A binder to the bacterial protein YunG faces a chemically mixed surface. The site spans helices and loops, where aliphatic and aromatic side chains lie among acidic and basic ones, so nonpolar surface has to be covered without leaving nearby charges cut off from water or a partner. The binder examined here is a nanobody (VHH). All structures are computer-generated, and all effects on binding are predicted from those modelled interfaces rather than measured.

Target sequence: MDHVQRKQIYEALIKSWSIETSSKWTIENPAKGQCGVTALVVQDIYGGEIKKTKVRKAWHFYNFIDGQRFDFTEAQFNEKLNYMDIESNREEAFADTNEKQYSMLKKKITKELKLSFDS

Starting nanobody: EVQLLESGGGEVQPGGSLRLSCAASGFADSAIVSHWYRQAPGKQREWVSTIISPDKIGYASSVKGRFTISRDNAKNTLYLQMSSLRAEDTAVYYCAKIGFGAPDDDLRKYWGQGTLVTVKP

This is the structural model for those sequences.
């Protein structure tokens, strides 16, 4: 995933994240609680693997695409993370979200990226 | 190198107004999310306001109706218009921005050094 693609997907994510994609969303921290749902949708679009690391007492999910780590929800944390890059999967990431939140983010992202590509 | 530089702080009487600026440099592109925070002496840093887009703006309840956040993406500059200032608004004000410093860098949150606002009787 090159820089242009990373920027495009992050801009689409920040516009799409809402209380409907995570109950922890706030305008101050729009990425909060979004890591599972985001990892799923990013994998839908770009493929690759889902990996996890421990942050405090919870799992944090993110993407590995072509051997490179992409954590689009890292900004929700005020500290630098220790990435353990532990193998994970869609089932584990889905446990961090639900069908309604996942469908909502997927719908919004599809709309945002389609508009960006048509320009 | 990413740099955020706040300016516009100073001393003002209660009820007065100030406009803070945060000039950003060294980002690969315009910052995506921009924040203002403040820290009063002896207290924890608190959130003041966030702008994601012209229609996605938020304020802390303590400043809502008195402070207005805005930005100029062409100048890569963030603003905070403060009015009806009170003694409890006395703090060091920090800008923070989320973005990509260089094309190859990870997405990060960057902080300014702060500008002091003092509201005097």
């Amino acid at each position: 995933m090159d820089h242009v693609q990373r920027k495009q997907i992050y801009e689409a994510l920040i516009k799409s994240w809402s209380i409907e994609t995570s109950s922890k969303w706030t305008i101050e921290n729009p990425a909060k609680g979004q890591c599972g749902v985001t990892a799923l949708v990013v994998q839908d679009i770009y493929g690759g693997e889902i990996k996890k690391t421990k942050v405090r007492k919870a799992w944090h999910f993110y993407n590995f695409i072509d051997g490179q780590r992409f954590d689009f929800t890292e900004a929700q944390f005020n500290e630098k993370l220790n990435y353990m890059d532990i193998e994970s999967n869609r089932e584990e990431a889905f446990a961090d979200t639900n069908e309604k939140q996942y469908s909502m983010l997927k719908k919004k992202i599809t709309k945002e990226l389609k508009l960006s590509f048509d320009s | 190198e990413v740099q955020l530089l706040e300016s516009g702080g100073g001393e003002v009487q209660p009820g007065g107004s100030l406009r803070l600026s945060c000039a950003a440099s060294g980002f690969a592109d315009s910052a995506i999310v921009s924040h203002w925070y403040r820290q009063a002496p002896g207290k924890q840093r608190e959130w003041v306001s966030t702008i994601i887009s012209p229609d996605k703006i938020g304020y802390a309840s303590s400043v809502k109706g008195r402070f207005t956040i805005s930005r100029d993406n062409a100048k890569n500059t963030l603003y905070l218009q403060m009015s009806s200032l009170r003694a409890e608004d006395t703090a060091v004000y920090y800008c923070a921005k989320i973005g990509f410093g260089a094309p190859d860098d990870d997405l990060r949150k960057y902080w300014g050094q702060g500008t002091l606002v003092t509201v005097k009787p």

Numbering runs sequentially along each chain and follows no antibody convention. Each mutant is compared with its parent, the best design up to that point.

## V33K in CDR1

Modelling suggests that, upon V33K, the binder loses much of its affinity for the target. In the parent, Val33 rests against Ile14 on a target helix, a pairing of two branched hydrocarbons. The mutant cannot be placed reliably, so its contacts are unknown, but a long, charged lysine is plausibly a poor partner for isoleucine. Val33 is retained.

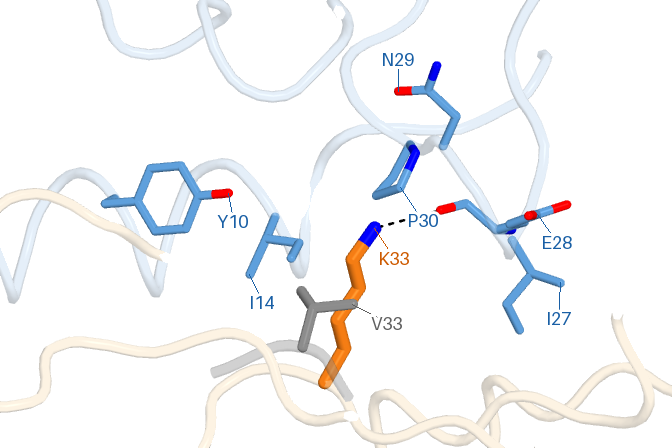
V33K near target Tyr10, Ile14 and Ile27 to Pro30, with the old side chain in gray, the new one in orange and target residues in blue. In every panel, a dashed line is a polar contact in that particular model; only those that persist from model to model count as bonds in the text.

## T50K in CDR2

Once T50K is introduced, the nanobody is predicted to become a far weaker binder. Its Thr50 lies against Ile27 in a target loop, whereas the lysine mutant has no dependable binding geometry. Either the added length or the charge could be responsible, and the parent stands.

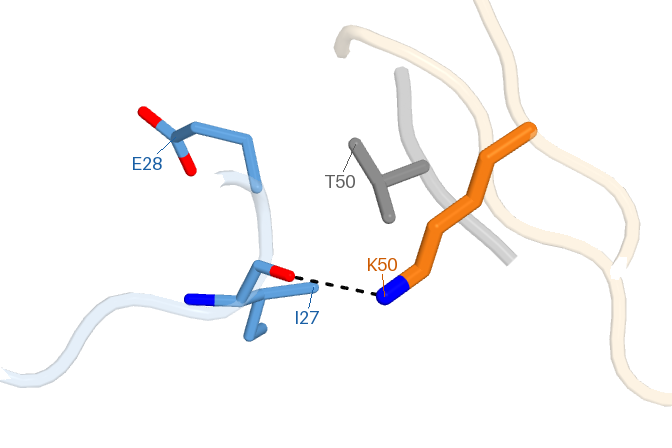
T50K beside target Ile27 and Glu28.

## G58I in CDR2

What G58I does, in the model, is sharply reduce binding. The parent's Gly58 only grazes target Ile27. Although isoleucine could in principle add a hydrophobic contact there, no well-defined complex emerges. The position may lack room for a branched side chain, or may need a backbone conformation that favors glycine. Gly58 is kept.

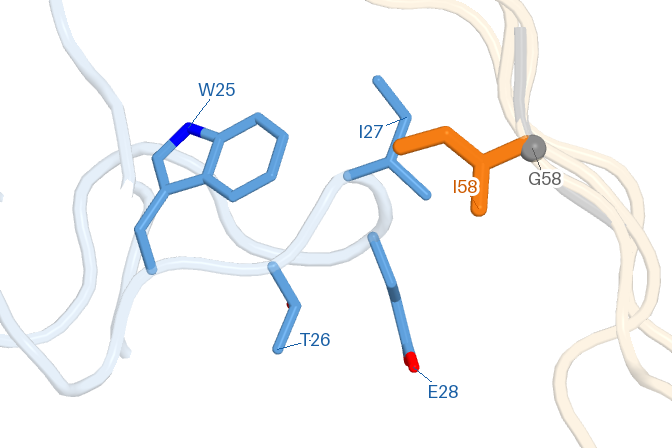
G58I laid onto the parent's pose, with target Trp25 to Glu28.

## I32Q+P103S+L107K in CDR1 and CDR3

I32Q+P103S+L107K yields a binder expected to grip the target about as firmly as the parent does. Gln32 keeps the contacts of Ile32 with target Glu11 and Ile14 but gives up Tyr10. Ser103 makes no lasting contact, whereas Pro103 touches target His3 and hydrogen-bonds through its backbone to His3 and Arg6. The binder's Asp29 and Phe100 also release His3.

Lys107, however, reaches target Phe72 while preserving the leucine's contact with Tyr10, presumably through its methylene chain. Gains and losses may cancel, although the individual effects cannot be separated. None of the mutations is carried forward.

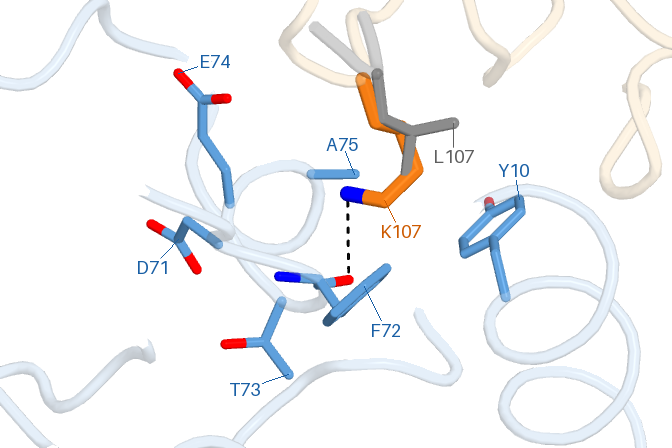
L107K among target Tyr10 and Asp71 to Ala75.

## T50M in CDR2

Modelling indicates a large loss of affinity upon T50M. No trustworthy arrangement replaces the one in which Thr50 meets target Ile27. Because methionine is uncharged and hydrophobic, charge alone cannot explain both this result and that of lysine. Excess length is the likelier common cause, and threonine stays.

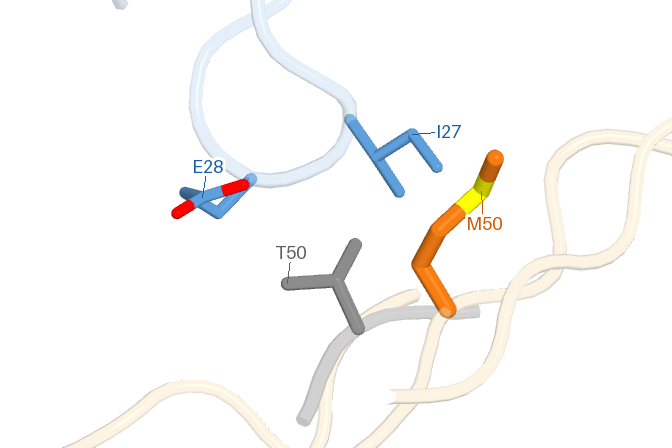
T50M beside target Ile27 and Glu28.

## F100Q+D104S+D106F in CDR3

With F100Q+D104S+D106F in place, the nanobody becomes a much weaker binder by prediction. The parent's Phe100 lies across target His3, Arg6 and Lys7, while its Asp104 and Asp106 brush Arg6. The mutant's placement is uncertain. Removing an aromatic ring and acidic groups beside a basic stretch of helix could each be costly, so no single mutation can be blamed. The set is discarded.

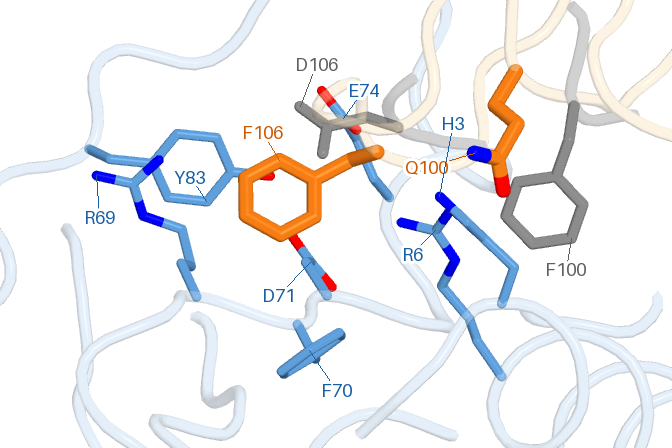
D106F and F100Q, with target residues including His3, Arg6, Arg69 and Glu74.

## F100W in CDR3

The computed effect of F100W is to boost binding. Trp100 preserves the phenylalanine's contacts with target His3, Arg6 and Lys7 and extends to Tyr10. The larger indole probably covers more of the helix face, enough to outweigh the loss of the hydrogen bond between the binder's Pro103 backbone and target His3. This mutant becomes the parent.

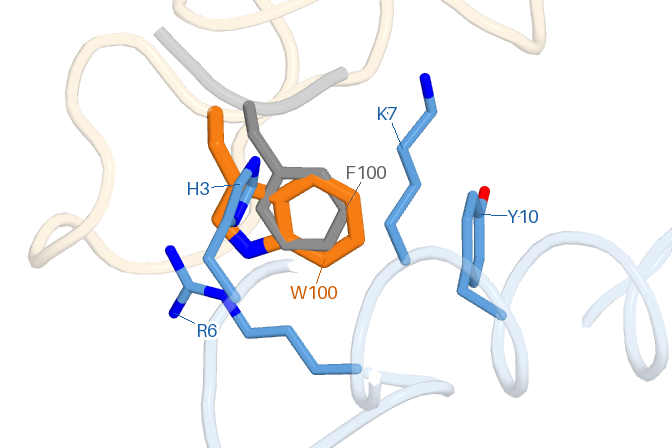
F100W against target His3, Arg6, Lys7 and Tyr10.

## I52P+D104K+D106L in CDR2 and CDR3

I52P+D104K+D106L yields a binder predicted to hold the target far less firmly than the new parent. In that parent, Ile52 contacts target Ile14, Ile27 and Pro30, Asp104 lies at the edge of target Arg6, and Asp106 forms a salt bridge with target Arg69. The mutant gives no reliable complex. Proline may distort CDR2, lysine may repel Arg6, and leucine cannot form the salt bridge, but their shares are unresolved. None is adopted.

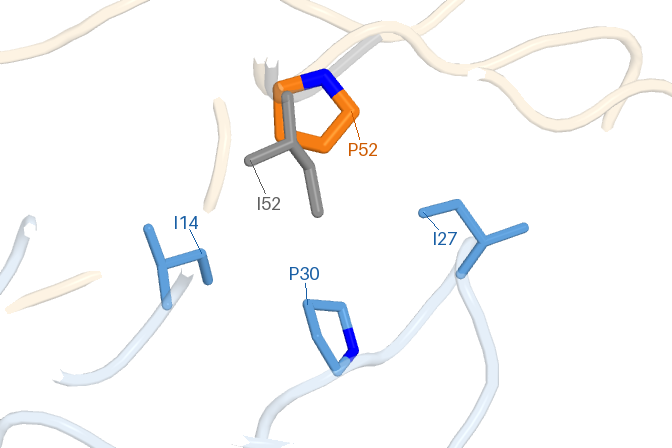
I52P laid onto the parent's pose, with target Ile14, Ile27 and Pro30.

## W100D in CDR3

Modelling suggests that affinity falls steeply upon W100D. Where Trp100 covers target His3, Arg6, Lys7 and Tyr10, aspartate scarcely reaches the first three. Hydrogen bonds from the binder's Asp29 to His3 and from its Pro103 backbone to Arg6 disappear, and its Asp106 comes close to the like charge of target Glu74. A complementary charge apparently cannot replace a broad ring on this basic helix, and Trp100 remains.

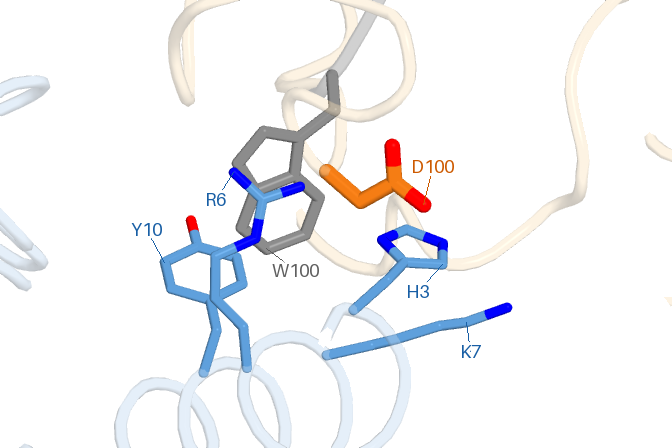
W100D with target His3, Arg6, Lys7 and Tyr10.

## G58I in the Trp100 background

Once G58I is introduced into the Trp100 parent, the modelled nanobody becomes a far weaker binder. As before, Gly58 makes only marginal contact with target Ile27, and the mutant's orientation is unresolved. The improvement in CDR3 does not appear to offset the difficulty in CDR2, so glycine is again retained.

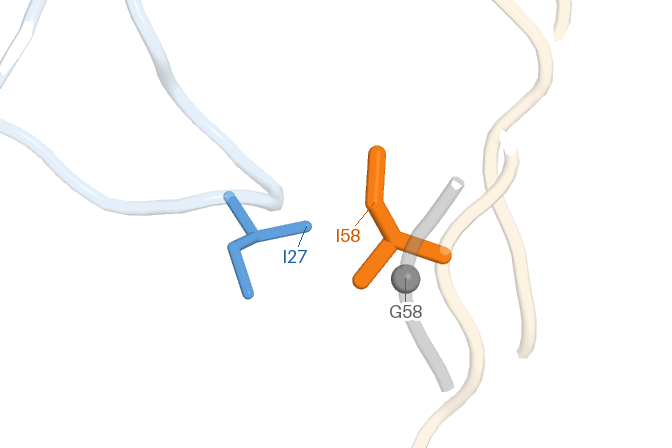
G58I next to target Ile27.

## I32Y in CDR1

What I32Y does, according to the prediction, is strengthen binding. In this parent, Ile32 contacts target Tyr10 and Glu11, whereas Tyr32 also reaches Lys7 and Ile14, spanning successive helical turns.

Its neighbors adjust as well. The binder's Trp100 exchanges target His3 and Lys7 for Phe72, and its Pro103 leaves His3. Its Asp29 gains a salt bridge with target Arg6, and its Arg108 meets target Lys80. The benefit may reflect both the broader ring and this rearrangement. I32Y is carried forward.

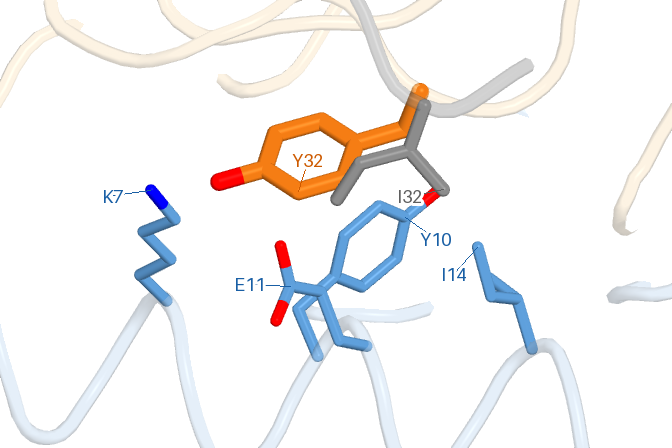
I32Y along target Lys7, Tyr10, Glu11 and Ile14.

## S30H+I98V+D106S in CDR1 and CDR3

S30H+I98V+D106S yields a binder computed to grip the target more firmly than the parent. Local changes are modest. His30 skims target Glu11 as well as Lys7, Val98 keeps the isoleucine's contact with target Ala75, and Ser106 stays at the fringe of target Glu74 while leaving Arg69.

Elsewhere, the binder's Arg108 settles against Glu74 and escapes the like charge of target Lys80, although its Asp29 loses its bonds to target His3 and Arg6. Relief of electrostatic repulsion is a reasonable interpretation, but no mutation can be credited alone. All three pass into the parent.

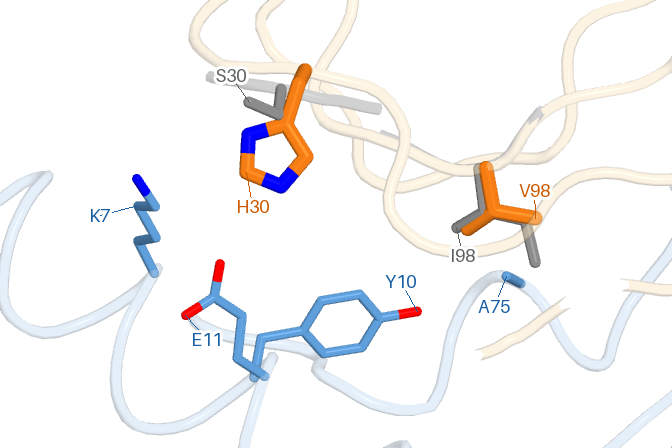
I98V and S30H, with target Lys7, Tyr10, Glu11 and Ala75.

## L107F in CDR3

Modelling suggests that the binder loses affinity upon L107F. Phe107 contacts target Tyr10 and Phe72, just as leucine does. The binder's Lys56 shifts a hydrogen bond from the backbone of target Trp17 to that of Ile14, its Lys109 gains one to target Asn78, and its Arg108 leaves Glu74. These exchanges do not clearly explain the loss. Leu107 is kept.

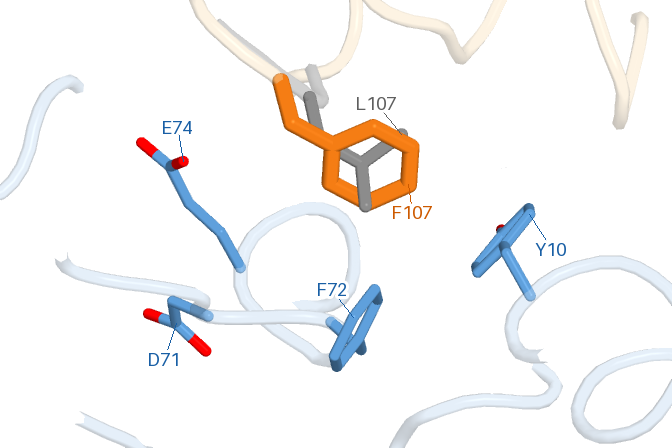
L107F among target Tyr10, Asp71, Phe72 and Glu74.

## L107V in CDR3

Once L107V is introduced, the nanobody is expected to be a weaker binder. Valine still touches target Tyr10 and Phe72, but the binder's Tyr32 loses target Lys7 and Ile14, and its Ile52 also loses Ile14. A new hydrogen bond from the Asp105 backbone to target Arg6 and a salt bridge from Arg108 to target Glu74 seem not to compensate. The shorter side chain may alter how the whole binder sits, and the parent is unchanged.

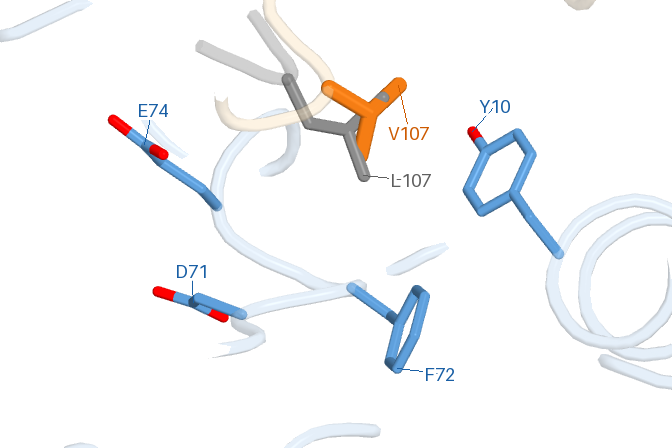
L107V among target Tyr10, Asp71, Phe72 and Glu74.

## I52P in CDR2

The predicted effect of I52P alone is to reduce binding severely. Ile52 bridges the target's helical Ile14 and its loop residues Ile27 and Pro30, whereas proline hardly reaches the two isoleucines. The binder shifts position, parting its Tyr32 from Ile14 and its Arg108 from Glu74. Lost hydrophobic packing and a constrained backbone are both plausible causes. This mutation could thus suffice to explain the earlier triple mutant containing it, and Ile52 stays.

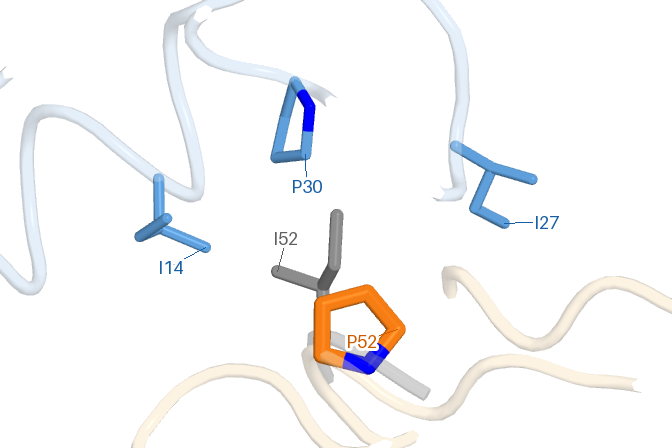
I52P with target Ile14, Ile27 and Pro30.

## T50R in CDR2

T50R yields a binder whose modelled grip on the target is far looser than the parent's. Thr50 sits against target Ile27, and no credible complex is obtained with arginine. Lysine, methionine and arginine are all much longer than threonine, which supports the inference that space here is limited. The mutation is not kept.

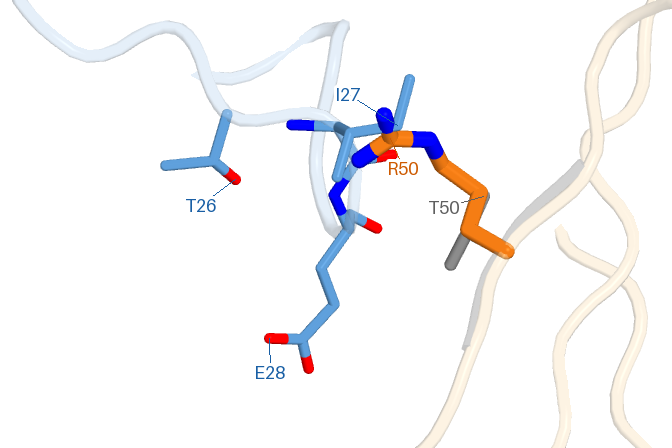
T50R laid onto the parent's pose, with target Thr26, Ile27 and Glu28.

## What the predictions favor

The best design of the series carries S30H+I32Y+I98V+F100W+D106S. It is predicted to bind far better than the starting nanobody, and its interface is modelled with confidence.

Its sequence is: EVQLLESGGGEVQPGGSLRLSCAASGFADHAYVSHWYRQAPGKQREWVSTIISPDKIGYASSVKGRFTISRDNAKNTLYLQMSSLRAEDTAVYYCAKVGWGAPDDSLRKYWGQGTLVTVKP

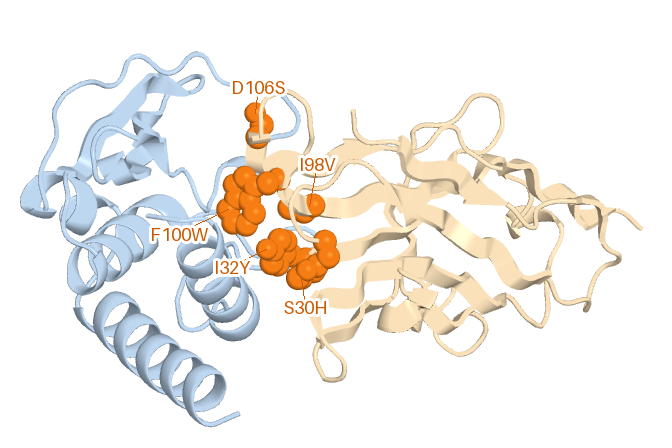
The whole final complex, with the target in pale blue, the binder in pale orange and side chains that differ from the start as orange spheres.

Against the YunG helix bearing Arg6 to Ile14, the predictions favor broad aromatic side chains. The binder's Tyr32 covers target Lys7, Tyr10, Glu11 and Ile14, while its Trp100 meets Arg6, Tyr10 and the loop residue Phe72. Beside them, leucine suits binder position 107 better than phenylalanine or valine, although lysine is tolerated there in one combination.

Around target Ile14, Ile27 and Pro30, the preference is for uncharged, closely fitting binder residues: Val33, Thr50, Ile52 and Gly58. The framework adds Trp47 against target Ile27 and Glu28, and CDR3 adds Val98 against target Ala75. Polar binder residues complete the modelled interface, though none is tested by mutation. His35 and Tyr37 meet target Glu28, Lys56 hydrogen-bonds to the backbone of target Lys15 and Trp17, Asp105 pairs with target Arg6, and Arg108 rests on target Glu74.

The changes the predictions disfavor most are lysine at binder position 33, long side chains at 50, proline at 52, isoleucine at 58 and aspartate at 100. Overall, they favor wide aromatic coverage of the target helix together with a compact, largely nonpolar surface facing the Ile27 loop.